Client: The target is 2-amino-4-hydroxy-6-hydroxymethyldihydropteridine diphosphokinase from Chloroflexota.

Target sequence: MHEVVVLLGSNIDRERHLPAAVELLAAAAEVVAVSTVYESAAIDRPEQPNFFNAAVRLLTLLSPVELKDGPLAAIERRLGRVRGTDKYAPRPIDLDIVLYDDAILDYTPADGRARHIPEPDLRRFAHCALPVAELRPHGTHPETGEPLPQLAARLVAQLDAAARPRPRPDIDPWPGDPSARA

Starting minibinder: MMEFFRRVERMVKEAGMNGEPVKRYLEEMRKVAKRADEVRGKDEKLRKELLKEMIRLLQKIAAYALENLPDEELEKRMEQFREFLRELRRELRR

Structure prediction before any mutation:
């Protein structure tokens, strides 16, 4: 079994889409834990609604390509099915593989865009690092060796207070969780 | 494992997943389940690899369900998928 951390992001009907994505993911993989939901401003797009982000730690036997092209893509497409969908509208949910065991690898999903594990956003953005570090409090970045909580704290410190991801404990990312405790 | 396979097969039929690629996944799962039973107590290393393949096939069926089932049917089946995955993981850990 591979241990995988997936980052979820939504800024369209996000209070509904994020928990729905977690529930769907739990049907396709063993979800072990879900992070706190974090709210932050859209990068480079201040006119857009704020994002919710959360991370999911799961166990799977699927490879990165199989996981990305299979259940992750299926969830994105299912939740993107809205009445009157504009083909240029942003998708209501994104699911990205951030960590896959302690692996460093490249893969190319069916969309033809090369992807890297660890996800490069893990070193770049607090909205990725905070939820991931929460689920891996003793983990390190596979490429740099930096402890994940230290990485997250450093990325937060680089932001003005108003730009920092804000925890939203009032939003339950997994309402039907029978056993969220690790 | 053949009893487990029959329960998965029943769920798949009840849910209306009667065509490809699910038919192929079920055919493979049947073969893997039969072989896992045949090697039980004889080659436990091979049995564990066969159980991993059953998990992989179940996850592919779940991905198909996520893509193709109506909301009401999927909601009904989500707990069944979680239960089946949990059962296989318990078997794998023995």
């Amino acid at each position: 079994m591979h241990e995988v951390v997936v980052l979820l992001g939504s800024n369209i009907d996000r209070e509904r889409h994020l928990p729905a994505a977690v529930e769907l993911l739990a049907a396709a993989a063993e979800v072990v834990a879900v992070s706190t939901v974090y709210e932050s401003a859209a990068i480079d797009r201040p006119e857009q609604p704020n994002f919710f982000n959360a991370a999911v730690r799961l166990l799977t036997l699927l490879s990165p390509v199989e996981l990305k092209d299979g259940p992750l893509a299926a969830i994105e497409r299912r939740l993107g099915r809205v009445r009157g969908t504009d083909k240029y509208a942003p998708r209501p949910i994104d699911l990205d593989i951030v960590l896959y065991d302690d692996a460093i690898l490249d893969y190319t999903p069916a969309d033809g865009r090369a992807r890297h594990i660890p996800e490069p956003d893990l070193r770049r953005f607090a909205h990725c690092a905070l939820p991931v570090a929460e689920l891996r409090p003793h983990g390190t970045h596979p490429e740099t060796g930096e402890p994940l909580p230290q990485l997250a704290a450093r990325l937060v410190a680089q932001l003005d207070a108003a730009a920092r991801p804000r925890p939203r404990p009032d939003i339950d990312p997994w309402p039907g969780d029978p056993s969220a405790r690790a | 494992m053949m009893e487990f396979f029959r329960r998965v097969e029943r769920m798949v039929k009840e849910a209306g997943m009667n065509g490809e690629p699910v038919k192929r996944y079920l055919e493979e799962m049947r073969k893997v389940a039969k072989r896992a039973d045949e090697v039980r107590g004889k080659d436990e290393k091979l049995r564990k690899e066969l159980l991993k393949e059953m998990i992989r096939l179940l996850q592919k069926i779940a991905a198909y369900a996520l893509e193709n089932l109506p909301d009401e049917e999927l909601e009904k089946r989500m707990e069944q998928f979680r239960e089946f995955l949990r059962e296989l993981r318990r078997e794998l850990r023995r």

Consultant: Every structure and outcome here is computed, with nothing measured.

Client: The first mutant is M78→P with R82→S, in binder helix 4. M78 touches target E23 and A27, while R82 meets target A26 and forms a salt bridge with E23.

Consultant: The pair is predicted to destabilize the complex greatly. P78 retains only target A27, and S82 loses the bridge. Proline probably also distorts the helix.

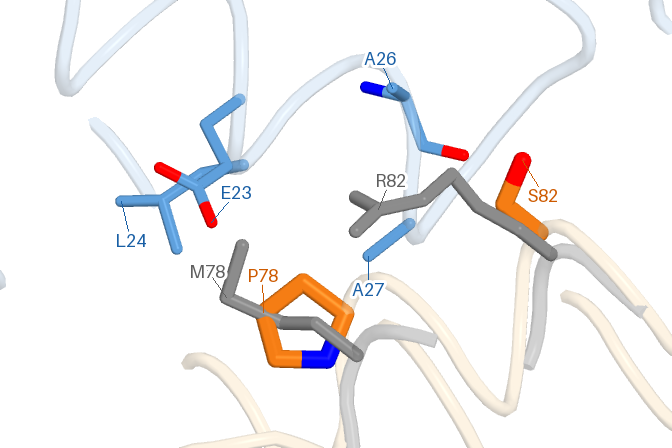
M78→P and R82→S near target E23, L24, A26 and A27, with old side chains gray, new ones orange and target residues blue. Here and below, any dashes link polar atoms that lie close in one sampled model; the text counts only contacts that most of the models share.

Client: What about R56→M and R89→K? R56, in helix 3, grazes target L61 and L62; R89, in helix 4, lies against target E30 and pairs with its charge.

Consultant: The calculation disfavors them. M56 rests on target L61, while K89 keeps the salt bridge without the packing. Binder Q59 loses its hydrogen bond to target T60, which may contribute.

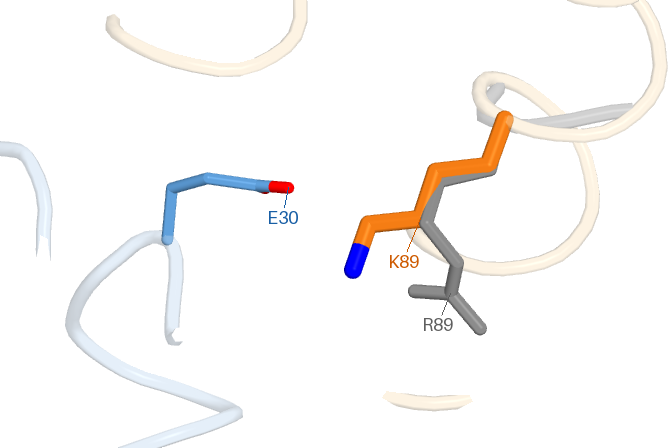
R89→K beside target E30, with the old binder laid onto the new pose.

Client: And I55→V with L74→A? I55, in helix 3, touches target L61; L74, in helix 4, touches target L24 and R78.

Consultant: This mutant is strongly disfavored. It has no reliable modelled placement, so lost hydrophobic bulk is only a plausible explanation.

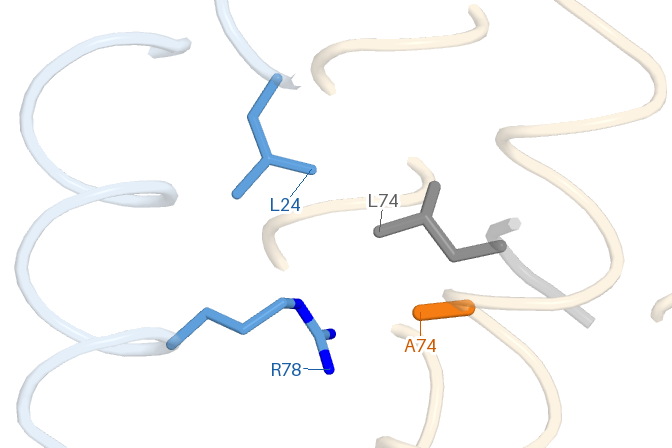
L74→A with target L24 and R78.

Client: Consider K52→L and E67→I, in helix 3. K52 touches target L61. E67 meets target A74, pairs with R77 and has a backbone hydrogen bond with R81.

Consultant: They are predicted to destabilize the complex. L52 adds target M1, but I67 loses the polar links, and binder Q59 loses its bond to target A28. The losses seem to outweigh the gain.

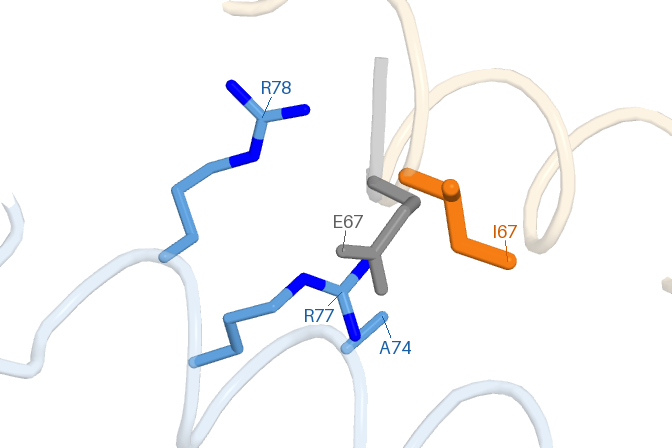
E67→I near target A74, R77 and R78.

Client: How about L66→I in helix 3 and F81→L in helix 4? L66 sits against target L24, P71 and I75, with a backbone bond to R78; F81 rests on target A27.

Consultant: The calculation favors this mutant, which replaces the start as the current lead. I66 trades target P71 for packing against A74 and R78, keeping its other contacts, while L81 only skims target A27. Isoleucine's branching may fit better between the target helices, though neither mutation is tested alone.

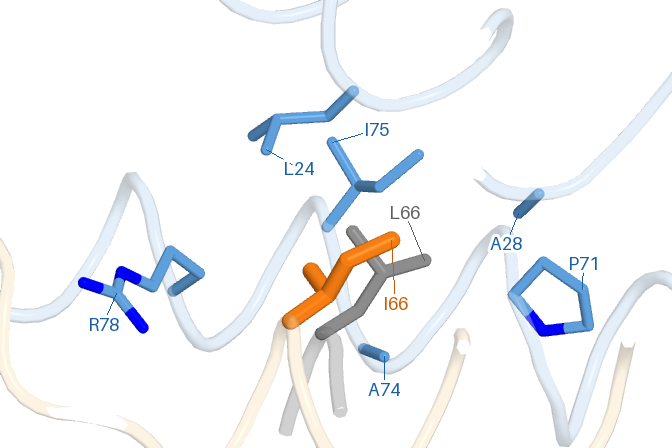
L66→I among target L24, A28, P71, A74, I75 and R78.

Client: Next, A63→Y and M78→N? A63, in helix 3, faces target G70 and P71; M78 now touches target E23, L24 and A27.

Consultant: A large destabilization is predicted. Y63 keeps only target P71, and N78 touches target A27 and bonds to E23's backbone. Binder Q59 and A62 lose contacts, suggesting that tyrosine wedges the surfaces apart.

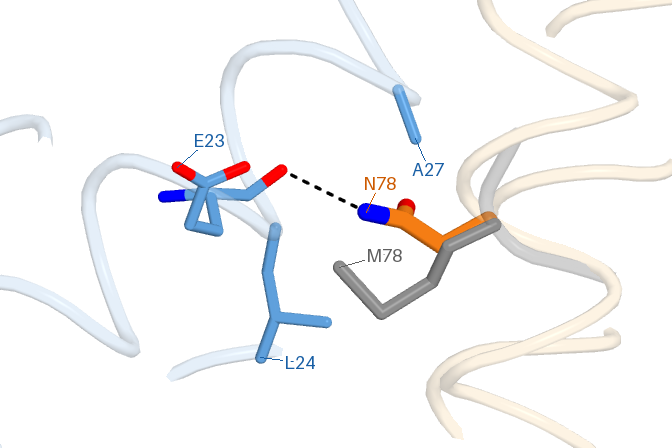
M78→N beside target E23, L24 and A27.

Client: What of K13→R in helix 1 and L46→E in helix 3? Neither residue has a lasting target contact.

Consultant: Predicted stability is essentially unchanged, and the current lead stays. The replacements also lack steady contacts, which probably explains it.

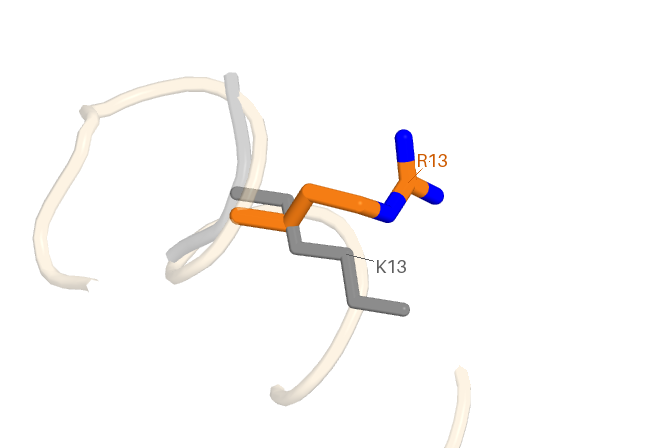
K13→R, with no target residue close enough to draw.

Client: Suppose I66→L joins R89→K. I66 nestles among target L24, A74, I75 and R78, and R89 pairs with target E30.

Consultant: That is heavily disfavored by the calculation. L66 returns to target P71, giving up packing on A74 and R78, while K89 holds on to target E30. This fits a preference for isoleucine, although R89→K also appears in an earlier disfavored mutant.

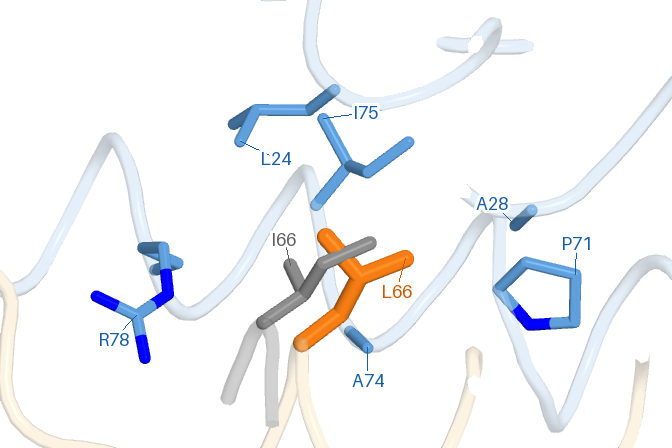
I66→L among target L24, A28, P71, A74, I75 and R78.

Client: And Q59→N with R82→L? Q59, in helix 3, hydrogen-bonds to target T60 and the A28 backbone, and touches L62. R82 pairs with target E23 and lies over A26 and A27.

Consultant: Together they are predicted to destabilize the complex severely. N59 makes neither hydrogen bond, presumably because it is one carbon shorter. L82 retains target A27 but has no charge for a salt bridge.

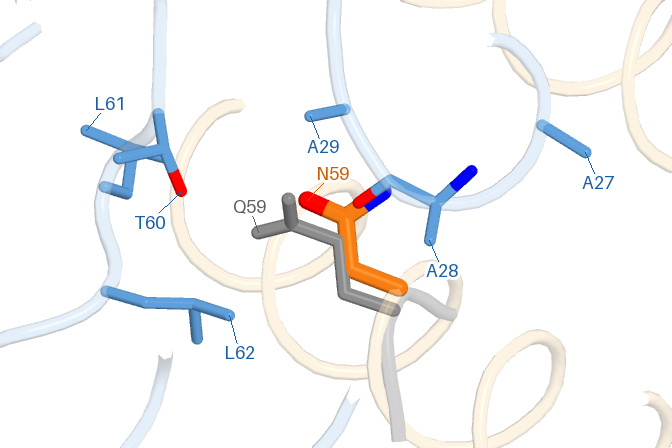
Q59→N near target A27, A28, A29, T60, L61 and L62.

Client: How do D71→N and L85→V fare, in helix 4? D71 forms a salt bridge with target R78, and L85 touches target A28.

Consultant: They are disfavored by the calculation. N71 offers target R78 only a hydrogen bond, V85 has no lasting contact, and binder Q59 and M78 lose contacts too. Lost charge and shorter reach could both matter.

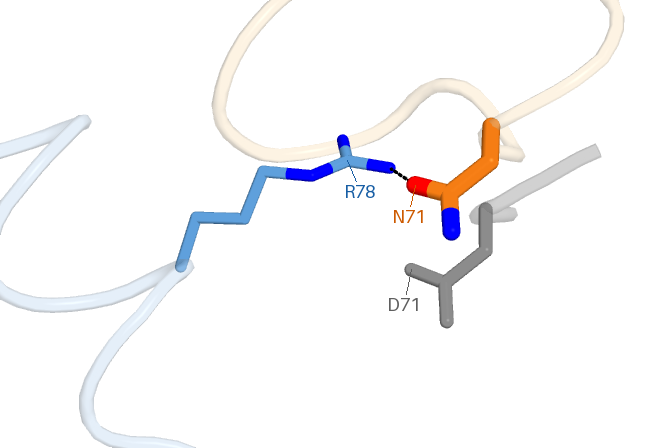
D71→N beside target R78.

Client: Take I66→E with P70→Y. I66 contacts target L24, A74, I75 and R78; P70, in the loop before helix 4, brushes target R78.

Consultant: The calculation strongly disfavors them and gives no dependable arrangement to inspect. Burying a charge against hydrophobic residues is a likely cost, and removing proline may loosen the loop.

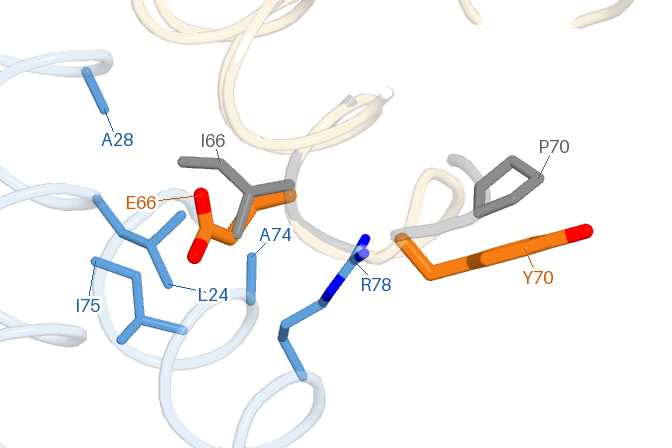
I66→E and P70→Y laid onto the earlier pose, with target L24, A28, A74, I75 and R78.

Client: What about M78→F and R82→F? M78 touches target E23, L24 and A27; R82 touches target A26 and A27 and bridges to E23.

Consultant: These are predicted to destabilize the complex sharply. F78 meets target E23 and A27, and F82 meets target A26 and P178. The rings probably compensate poorly for leaving target E23 without its charged partner.

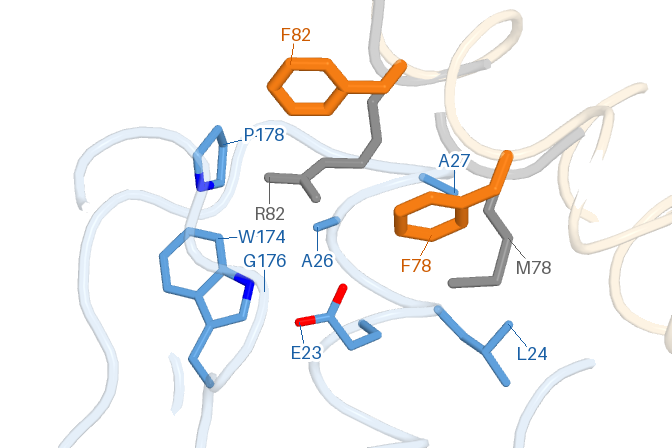
M78→F and R82→F near target E23, L24, A26, A27, W174, G176 and P178.

Client: And L74→M with R89→I? L74 now packs only against target R78, while R89 still pairs with target E30.

Consultant: This mutant is predicted to stabilize the complex and becomes the current lead. M74 reaches target L24 as well as R78; I89 lies against target M1 and E30. Binder L85 shifts from target A28 to A29, and binder M78 leaves target A27. The new nonpolar packing may outweigh the lost salt bridge, but the credit cannot be divided.

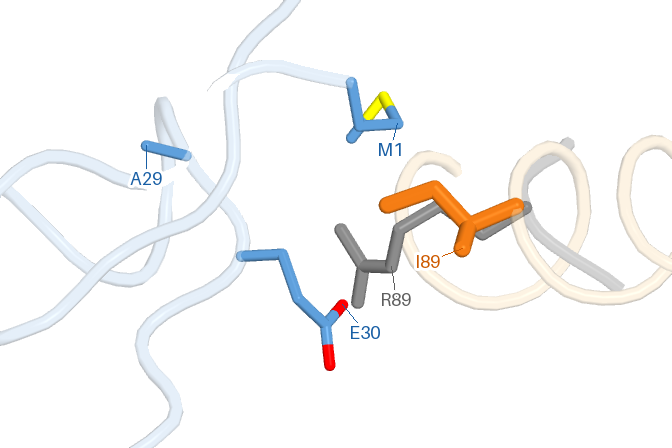
R89→I with target M1, A29 and E30.

Client: How about E67→S and L81→K? E67 touches target A74, pairs with R77 and has a backbone bond with R81; L81 grazes target A27.

Consultant: The pair is strongly disfavored. S67 makes just a hydrogen bond to target R77, and K81 lies on target A27. Losing a salt bridge while placing a charge beside alanine may explain it.

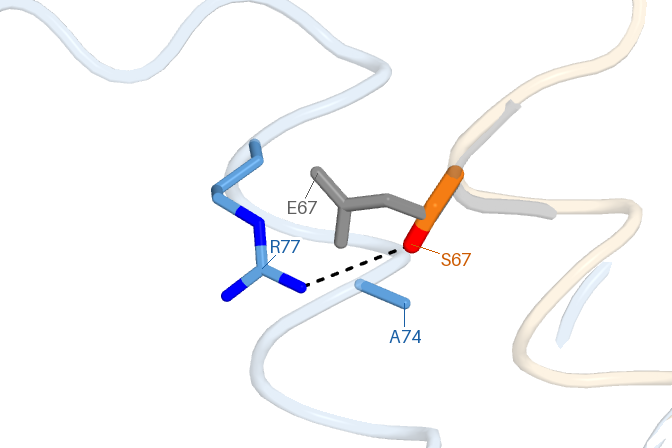
E67→S beside target A74 and R77.

Client: What happens with A63→R and L85→V? A63 sits against target G70 and P71, and L85 against target A29.

Consultant: They are predicted to destabilize the complex greatly. No trustworthy pose emerges, so contacts cannot say why. Arginine, like tyrosine, may be too large at binder position 63, though valine could share the blame.

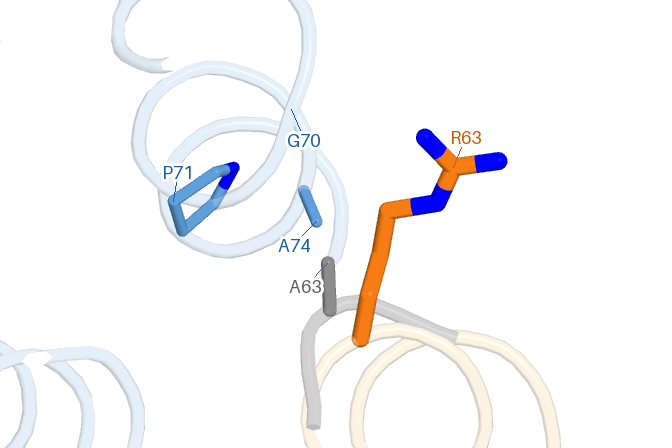
A63→R with target G70, P71 and A74.

Client: And V32→L with M78→K? V32, in helix 2, has no steady target contact; M78 touches target E23 and L24.

Consultant: The calculation favors this mutant, making it the current lead. L32 stays off the interface, while K78 forms a salt bridge with target E23. Binder R82 gains a bridge to target D177, binder Q59 bonds to target L61's backbone, and binder L81 settles on target A27. Lysine supplies a complementary charge that proline, asparagine and phenylalanine lack, perhaps freeing R82, though L32 may also contribute.

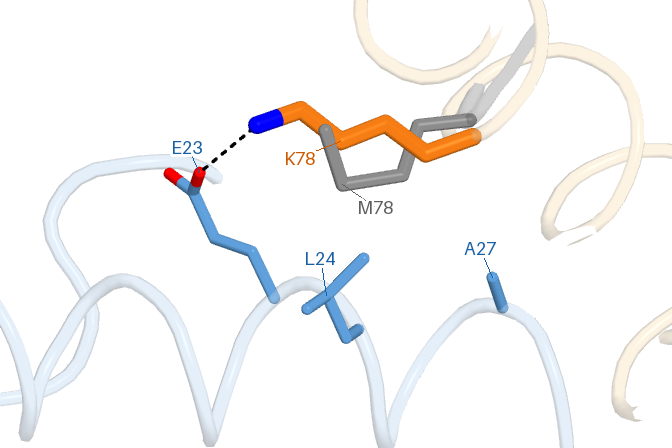
M78→K near target E23, L24 and A27.

Client: Which design is best overall?

Consultant: That one, strongly favored over the start by the calculation. It carries V32→L, L66→I, L74→M, M78→K, F81→L and R89→I.

Final sequence: MMEFFRRVERMVKEAGMNGEPVKRYLEEMRKLAKRADEVRGKDEKLRKELLKEMIRLLQKIAAYAIENLPDEEMEKRKEQLREFLRELIRELRR

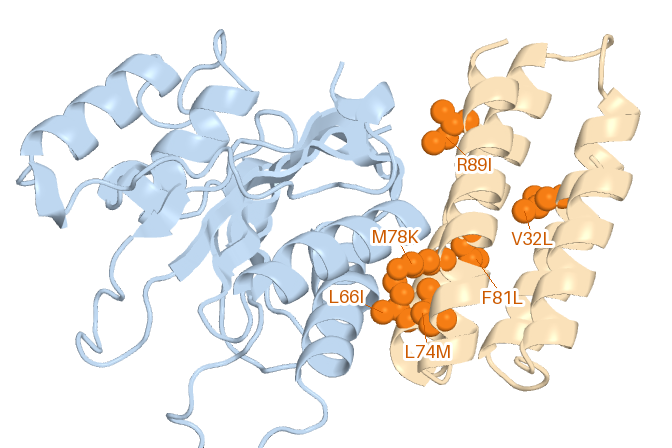
The whole final complex, with the target pale blue, the binder pale orange and side chains that differ from the start as orange spheres.

Client: So what does this target want from a binder?

Consultant: Binder helices 3 and 4 carry the interface, though paired mutations make each position's preference an inference. The predictions favor hydrophobic I66 and M74 against target L24 and R78, small A63 against target G70 and P71, and nonpolar I55, L85 and I89 against target L61, A29 and M1, respectively. They also favor glutamine's reach at binder position 59 and matched charges: acidic E67 and D71 facing target R77 and R78, and basic K78 and R82 facing target E23 and D177.

On the binder, they argue against bulk at 63, charge at 66 or 81, proline within helix 4, shorter side chains at 59, 74 or 85, and neutral replacements at 67, 71 or 82.